Substitutions in a nanobody designed against a bacterial BRO family protein

The starting design was a 123-residue nanobody (VHH) that sat with all three CDR loops against a patch of helices and loops on a bacterial BRO family protein. All structures and binding outcomes here were computed, and none came from an assay.

Target sequence: REFWSARELQPLLGYTEWRKFCDAITRAKASGRNAGHEMSRHIVGAAKVVDLGSGAQRSVEDHHLSRLACYLIAMNGDPRKTEVAEAQTYFA

Starting nanobody: QVQLQESGGGLVQAGGSLRLSCAASERIVYFKSVGWFRQAPGREREFLAQIRILSGRAYYAESVKDRTTISRDNAKNTVYLEMNNLNADDTGIYFCAAKKATPSDDRNDYDYWGQGTQVTVSS

Numbering runs sequentially along each chain, with no antibody scheme. In CDR1, R27 formed a salt bridge with target E2, V29 rested on target Y90, Y30 lay against target W4 and E8, and K32 paired with target E83. In CDR2, R52 and S55 both engaged target E86, while L54 sat among target L12, E86, A87 and Y90. In CDR3, K100 paired with target E8, A101 covered target P11 and L12, and P103 met target T16. Each variant was made from the best design up to that point, which I call the parent.

The first variant was K32R+A101P, replacing the lysine paired with target E83 and the alanine on target P11 and L12. Predicted affinity increased over the starting design, and this became the parent. P101 kept the alanine's partners, R32 only grazed target L12 and E83, and binder R52 picked up a salt bridge to E83. Proline may have stiffened CDR3 in a useful shape, but the gain cannot be assigned to either substitution alone.

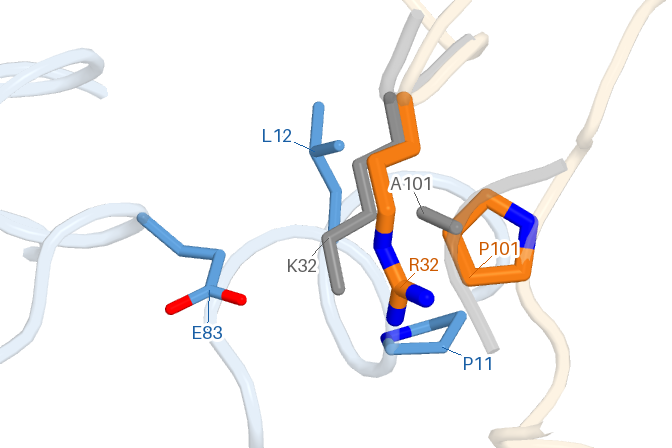
K32R+A101P beside target P11, L12 and E83, with old side chains in gray, new ones in orange and target residues in blue. Dashes in these pictures mark polar contacts in a single prediction; a bond that most other predictions lack is treated as absent in the text.

Y30Q replaced the CDR1 tyrosine that lay against target W4 and E8 and hydrogen-bonded to the backbone of target S5. Grafting it onto the parent greatly loosened the predicted grip. The variant could not be placed reliably on the target. A flexible glutamine probably could not supply the broad, flat packing surface of the ring.

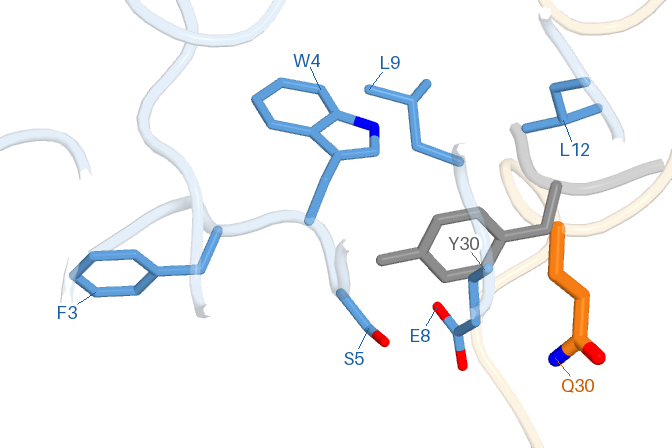
Y30Q with target W4, S5, E8 and their neighbours.

Y30W+T102I changed the same tyrosine along with a CDR3 threonine that only brushed target P11. For this variant, predicted affinity declined sharply, and no dependable binding pose emerged. Tryptophan might have been too bulky for the tyrosine's site, although T102I could also have contributed.

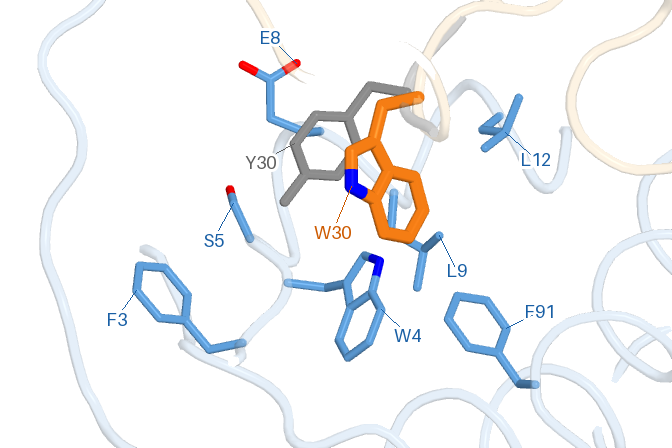
Y30W laid onto the parent's pose, near target W4, S5, E8 and F91.

V29I+P103V enlarged a CDR1 valine that, in this parent, lightly touched target W4, L12 and Y90, and replaced the CDR3 proline resting on target P11 and T16. Computed affinity fell far below the parent's. With no trustworthy pose, there were no contacts to explain the drop or to separate the two substitutions.

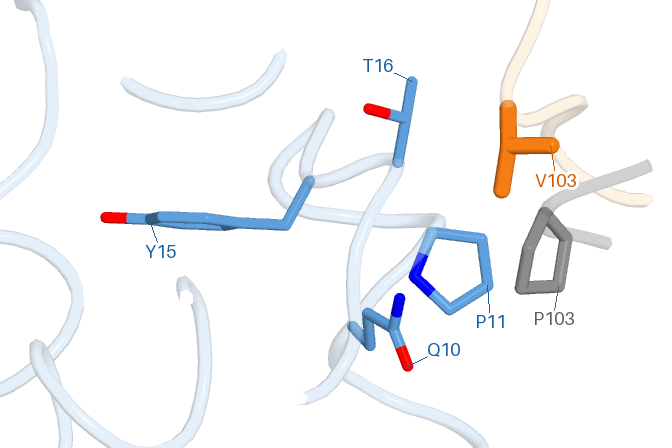
P103V with target Q10, P11, Y15 and T16.

R27Y+Y30L altered two CDR1 residues that leaned on target W4. R27 also paired with target E2 and bonded to the backbone of target F3, while Y30 also engaged target S5 and E8. Together, the substitutions left the modelled grip much weaker and the pose uncertain. Losing a positive charge at 27 or the ring and hydroxyl at 30 could each have been costly.

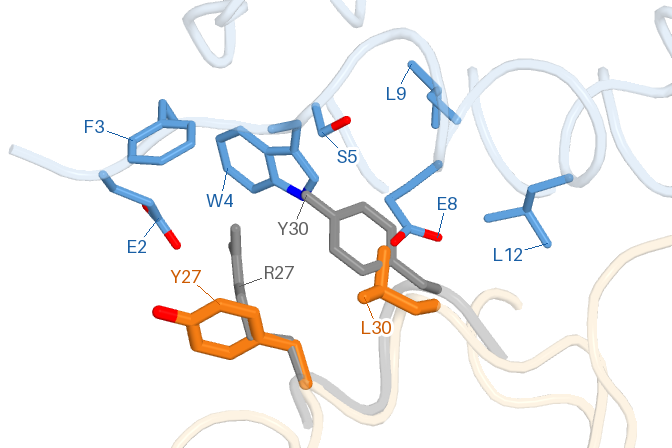
R27Y+Y30L laid onto the parent's pose, near target E2, F3, W4, S5 and E8.

V29D put an aspartate in place of the valine that skimmed target W4, L12 and Y90. Predicted affinity improved, and this variant became the parent. D29 packed against both target W4 and Y90 and hydrogen-bonded to each, and the binder's framework residue N74 gained a hydrogen bond to Y90. The salt bridges from R27 to target E2 and from R52 to target E83 disappeared, as did a close approach between the like charges of binder E26 and target E8. Tryptophan and tyrosine both have hydrogen-bond donors at their edges, and a short carboxylate probably suited them better than valine, whose side chain cannot accept such bonds.

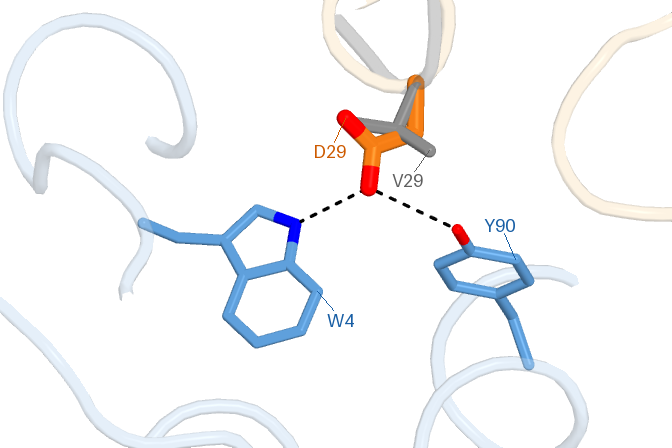
V29D with target W4 and Y90.

D29E added one methylene to the aspartate bonded to target W4 and Y90. Relative to the parent, predicted affinity decreased steeply. E29 still lay against both rings but bonded only to Y90. Binder R52 lost its packing on target E86 and S55 its hydrogen bond there, while E26 again approached target E8 and R32 gained a salt bridge to target E83. Since the charge was unchanged, the extra length was the likely problem, perhaps shifting the neighbouring loops.

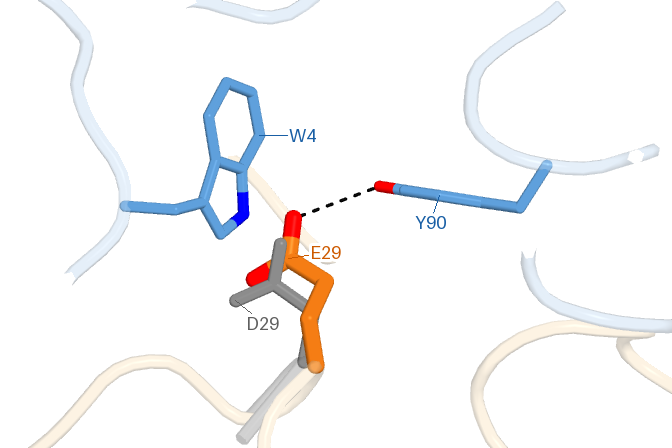
D29E with target W4 and Y90.

L54F+S55N changed two adjacent CDR2 residues, the leucine among target L12, E86, A87 and Y90 and the serine hydrogen-bonded to E86. Adding the pair to the parent loosened its predicted grip severely, and no convincing pose was found. Both replacements were larger and may have crowded the target helix, though neither was tried alone.

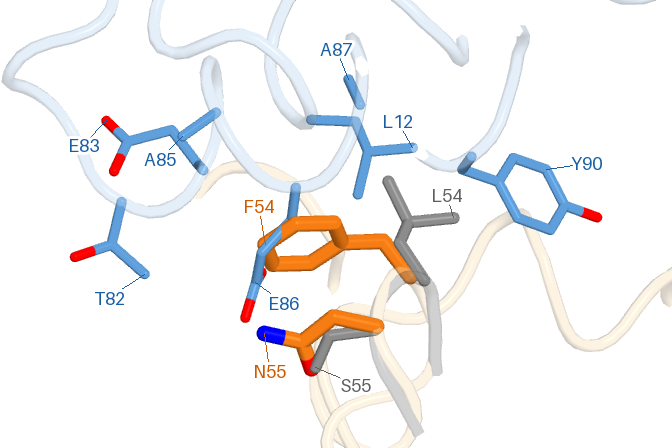
L54F+S55N laid onto the parent's pose, near target L12, E86, A87 and Y90.

L54M changed just the leucine that touched target L12, E86, A87 and Y90. Computed affinity improved, making this the new parent. M54 kept target A87 and Y90, gave up L12 and E86, and reached F91. Binder R27 regained its salt bridge with target E2, and R32 settled against target L12. Methionine is unbranched and flexible, which probably let it extend farther into this hydrophobic patch.

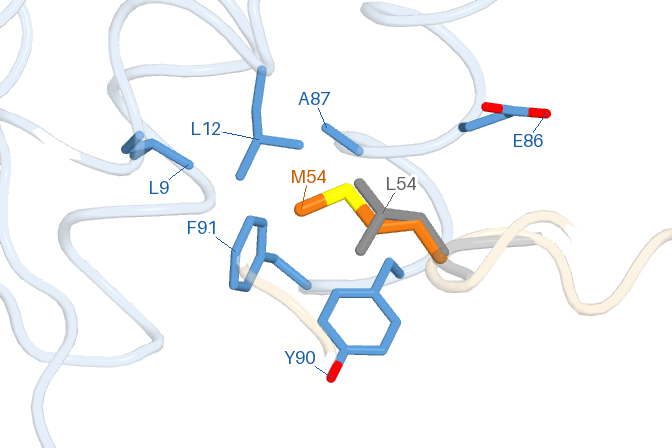
L54M with target L12, A87, Y90, F91 and their neighbours.

R32Y replaced the CDR1 arginine that now lay against target L12 and hydrogen-bonded to its backbone. Predicted affinity decreased greatly from the parent's. Y32 made only glancing contact with target L12 and E83, and the binder lost both the R27 salt bridge to target E2 and the S55 hydrogen bond to target E86. A rigid ring apparently could not reproduce the way arginine reached the backbone.

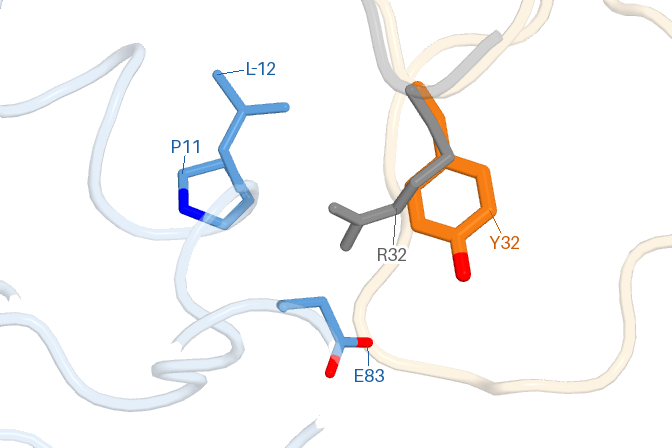
R32Y with target P11, L12 and E83.

Y30V+P103N exchanged the tyrosine at target W4, S5 and E8 and the proline on target T16. Grafting these onto the parent weakened the modelled grip by a wide margin. V30 retained only target E8, N103 had no lasting contact, and R32 stopped packing against target L12. Valine seemed too short to span the tyrosine's site, but the proline's removal may have shared in the loss.

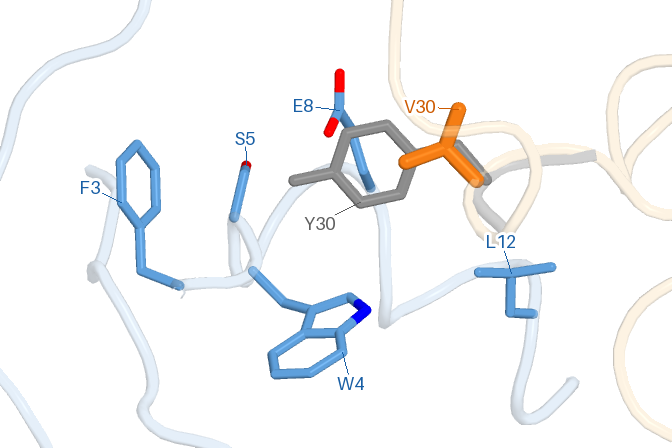
Y30V with target W4, S5, E8 and their neighbours.

P103D changed only that CDR3 proline on target T16. For this variant, predicted affinity declined. D103 scarcely reached T16, and R32 again lost its packing on target L12. Proline's nonpolar ring and constrained backbone probably served this spot better than a charged side chain that prefers water.

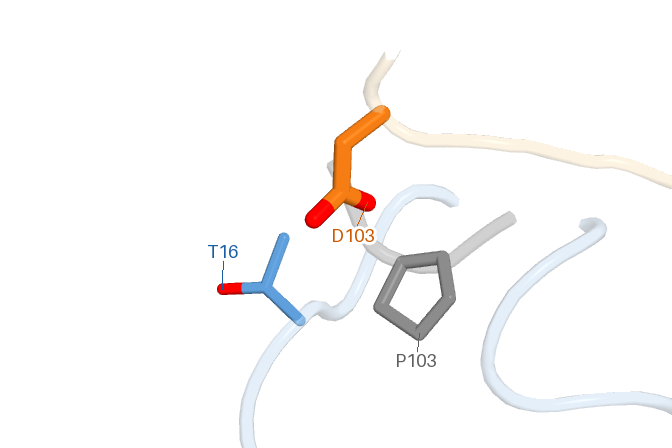
P103D beside target T16, with the parent laid onto the variant's pose.

D29W put a large aromatic residue where aspartate had bonded to target W4 and Y90. Computed affinity dropped far below the parent's, and the binder had no reliable placement. Tryptophan cannot accept hydrogen bonds as a carboxylate does, and it was probably too big for a site where even glutamate had fared badly.

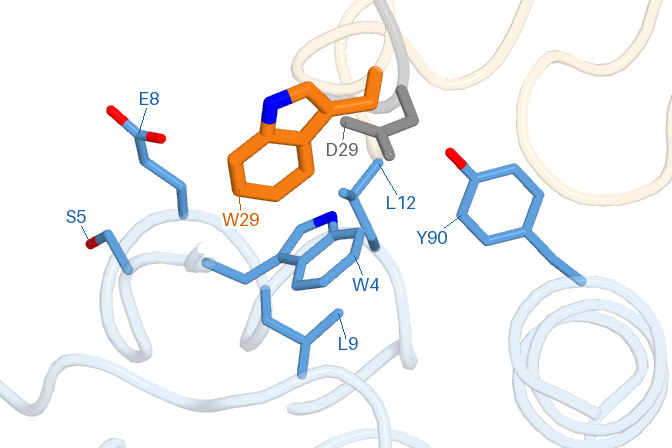
D29W with target W4, L12, Y90 and their neighbours.

P101F replaced the CDR3 proline covering target P11 and L12. This substitution loosened the parent's predicted grip. F101 found no stable contact, R27 lost its salt bridge to target E2, and R32 lost its bond to the target L12 backbone. Alanine and proline had both packed here, suggesting that the site suited a compact residue.

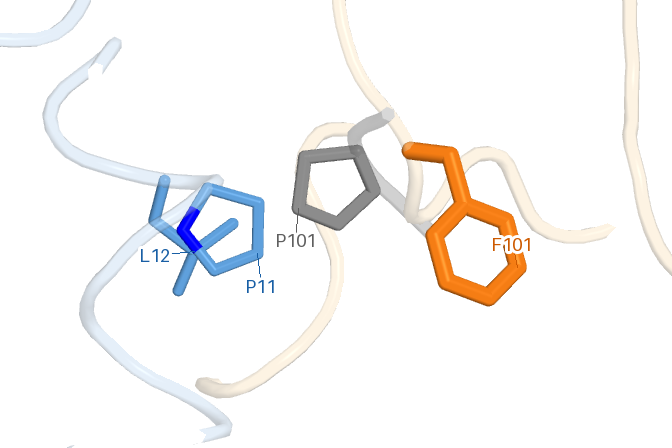
P101F with target P11 and L12.

Y30F removed only the hydroxyl from the tyrosine that lay on target W4 and E8 and bonded to the target S5 backbone. Predicted affinity declined sharply. F30 still packed against both residues, but the backbone bond was gone, along with the R27 salt bridge to target E2. This was the clearest sign that the ring alone was insufficient and that the hydroxyl probably helped anchor CDR1.

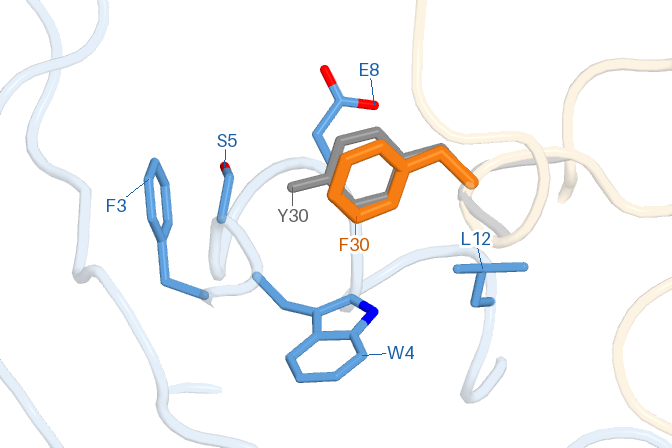
Y30F with target W4, S5, E8 and their neighbours.

Y30W+R32G enlarged the ring at target W4, S5 and E8 and removed the arginine side chain that held target L12. Against the parent, modelled affinity decreased greatly, and no credible pose was obtained. Either substitution could have been responsible, since each removed a group that had bonded to the target's backbone.

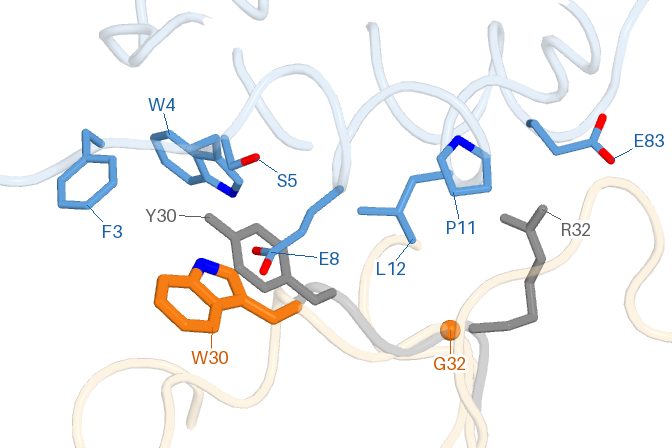
Y30W+R32G with target W4, S5, E8, L12 and E83.

S55V replaced the CDR2 serine that both touched and hydrogen-bonded to target E86. Grafting it onto the parent weakened the predicted grip. V55 still touched E86 but could not bond to it, and R32 lost its packing on target L12. A nonpolar side chain was probably a poorer neighbour for the carboxylate than a hydroxyl.

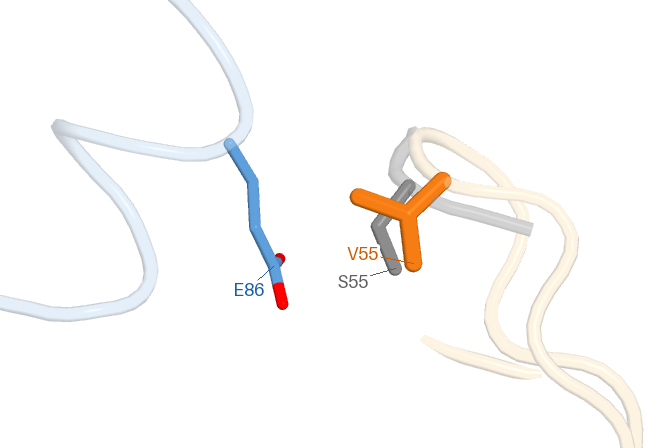
S55V with target E86.

The best design overall was the L54M variant, which carried V29D+K32R+L54M+A101P relative to the start. It was predicted to bind far better than the starting design, and its interface was modelled with confidence.

Final nanobody: QVQLQESGGGLVQAGGSLRLSCAASERIDYFRSVGWFRQAPGREREFLAQIRIMSGRAYYAESVKDRTTISRDNAKNTVYLEMNNLNADDTGIYFCAAKKPTPSDDRNDYDYWGQGTQVTVSS

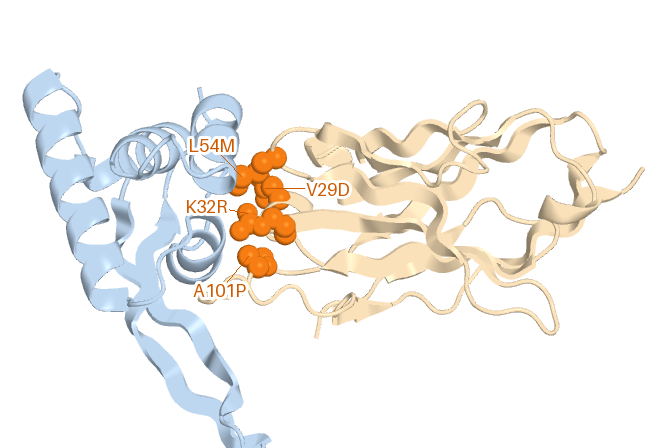
The final complex, with the target in pale blue, the binder in pale orange and the side chains changed by V29D+K32R+L54M+A101P as orange spheres.

For this target, the predictions favored well-placed hydrogen bonds around a hydrophobic patch, with CDR1 carrying much of the interface. They preferred aspartate at binder position 29 to bridge target W4 and Y90, tyrosine at 30 to cover target W4 and E8 and bond to the S5 backbone, and arginine over tyrosine at 32 beside target L12. In CDR2, they favored a flexible hydrophobic methionine at 54 against target A87, Y90 and F91, and a small hydrogen-bonding serine at 55 for target E86. In CDR3, compact prolines at 101 and 103 suited target P11, L12 and T16. Binder R27, R52 and K100 paired with target E2, E86 and E8 respectively, although no variant isolated their contributions.

The predictions argued against replacing binder Y30, lengthening the side chain at 29, putting a bulky ring at 32 or 101, and using valine at 55 or aspartate at 103. Even substitutions that look conservative, such as D29E and Y30F, carried large predicted losses, so it is worth checking which atoms make the hydrogen bonds before treating two residues as interchangeable.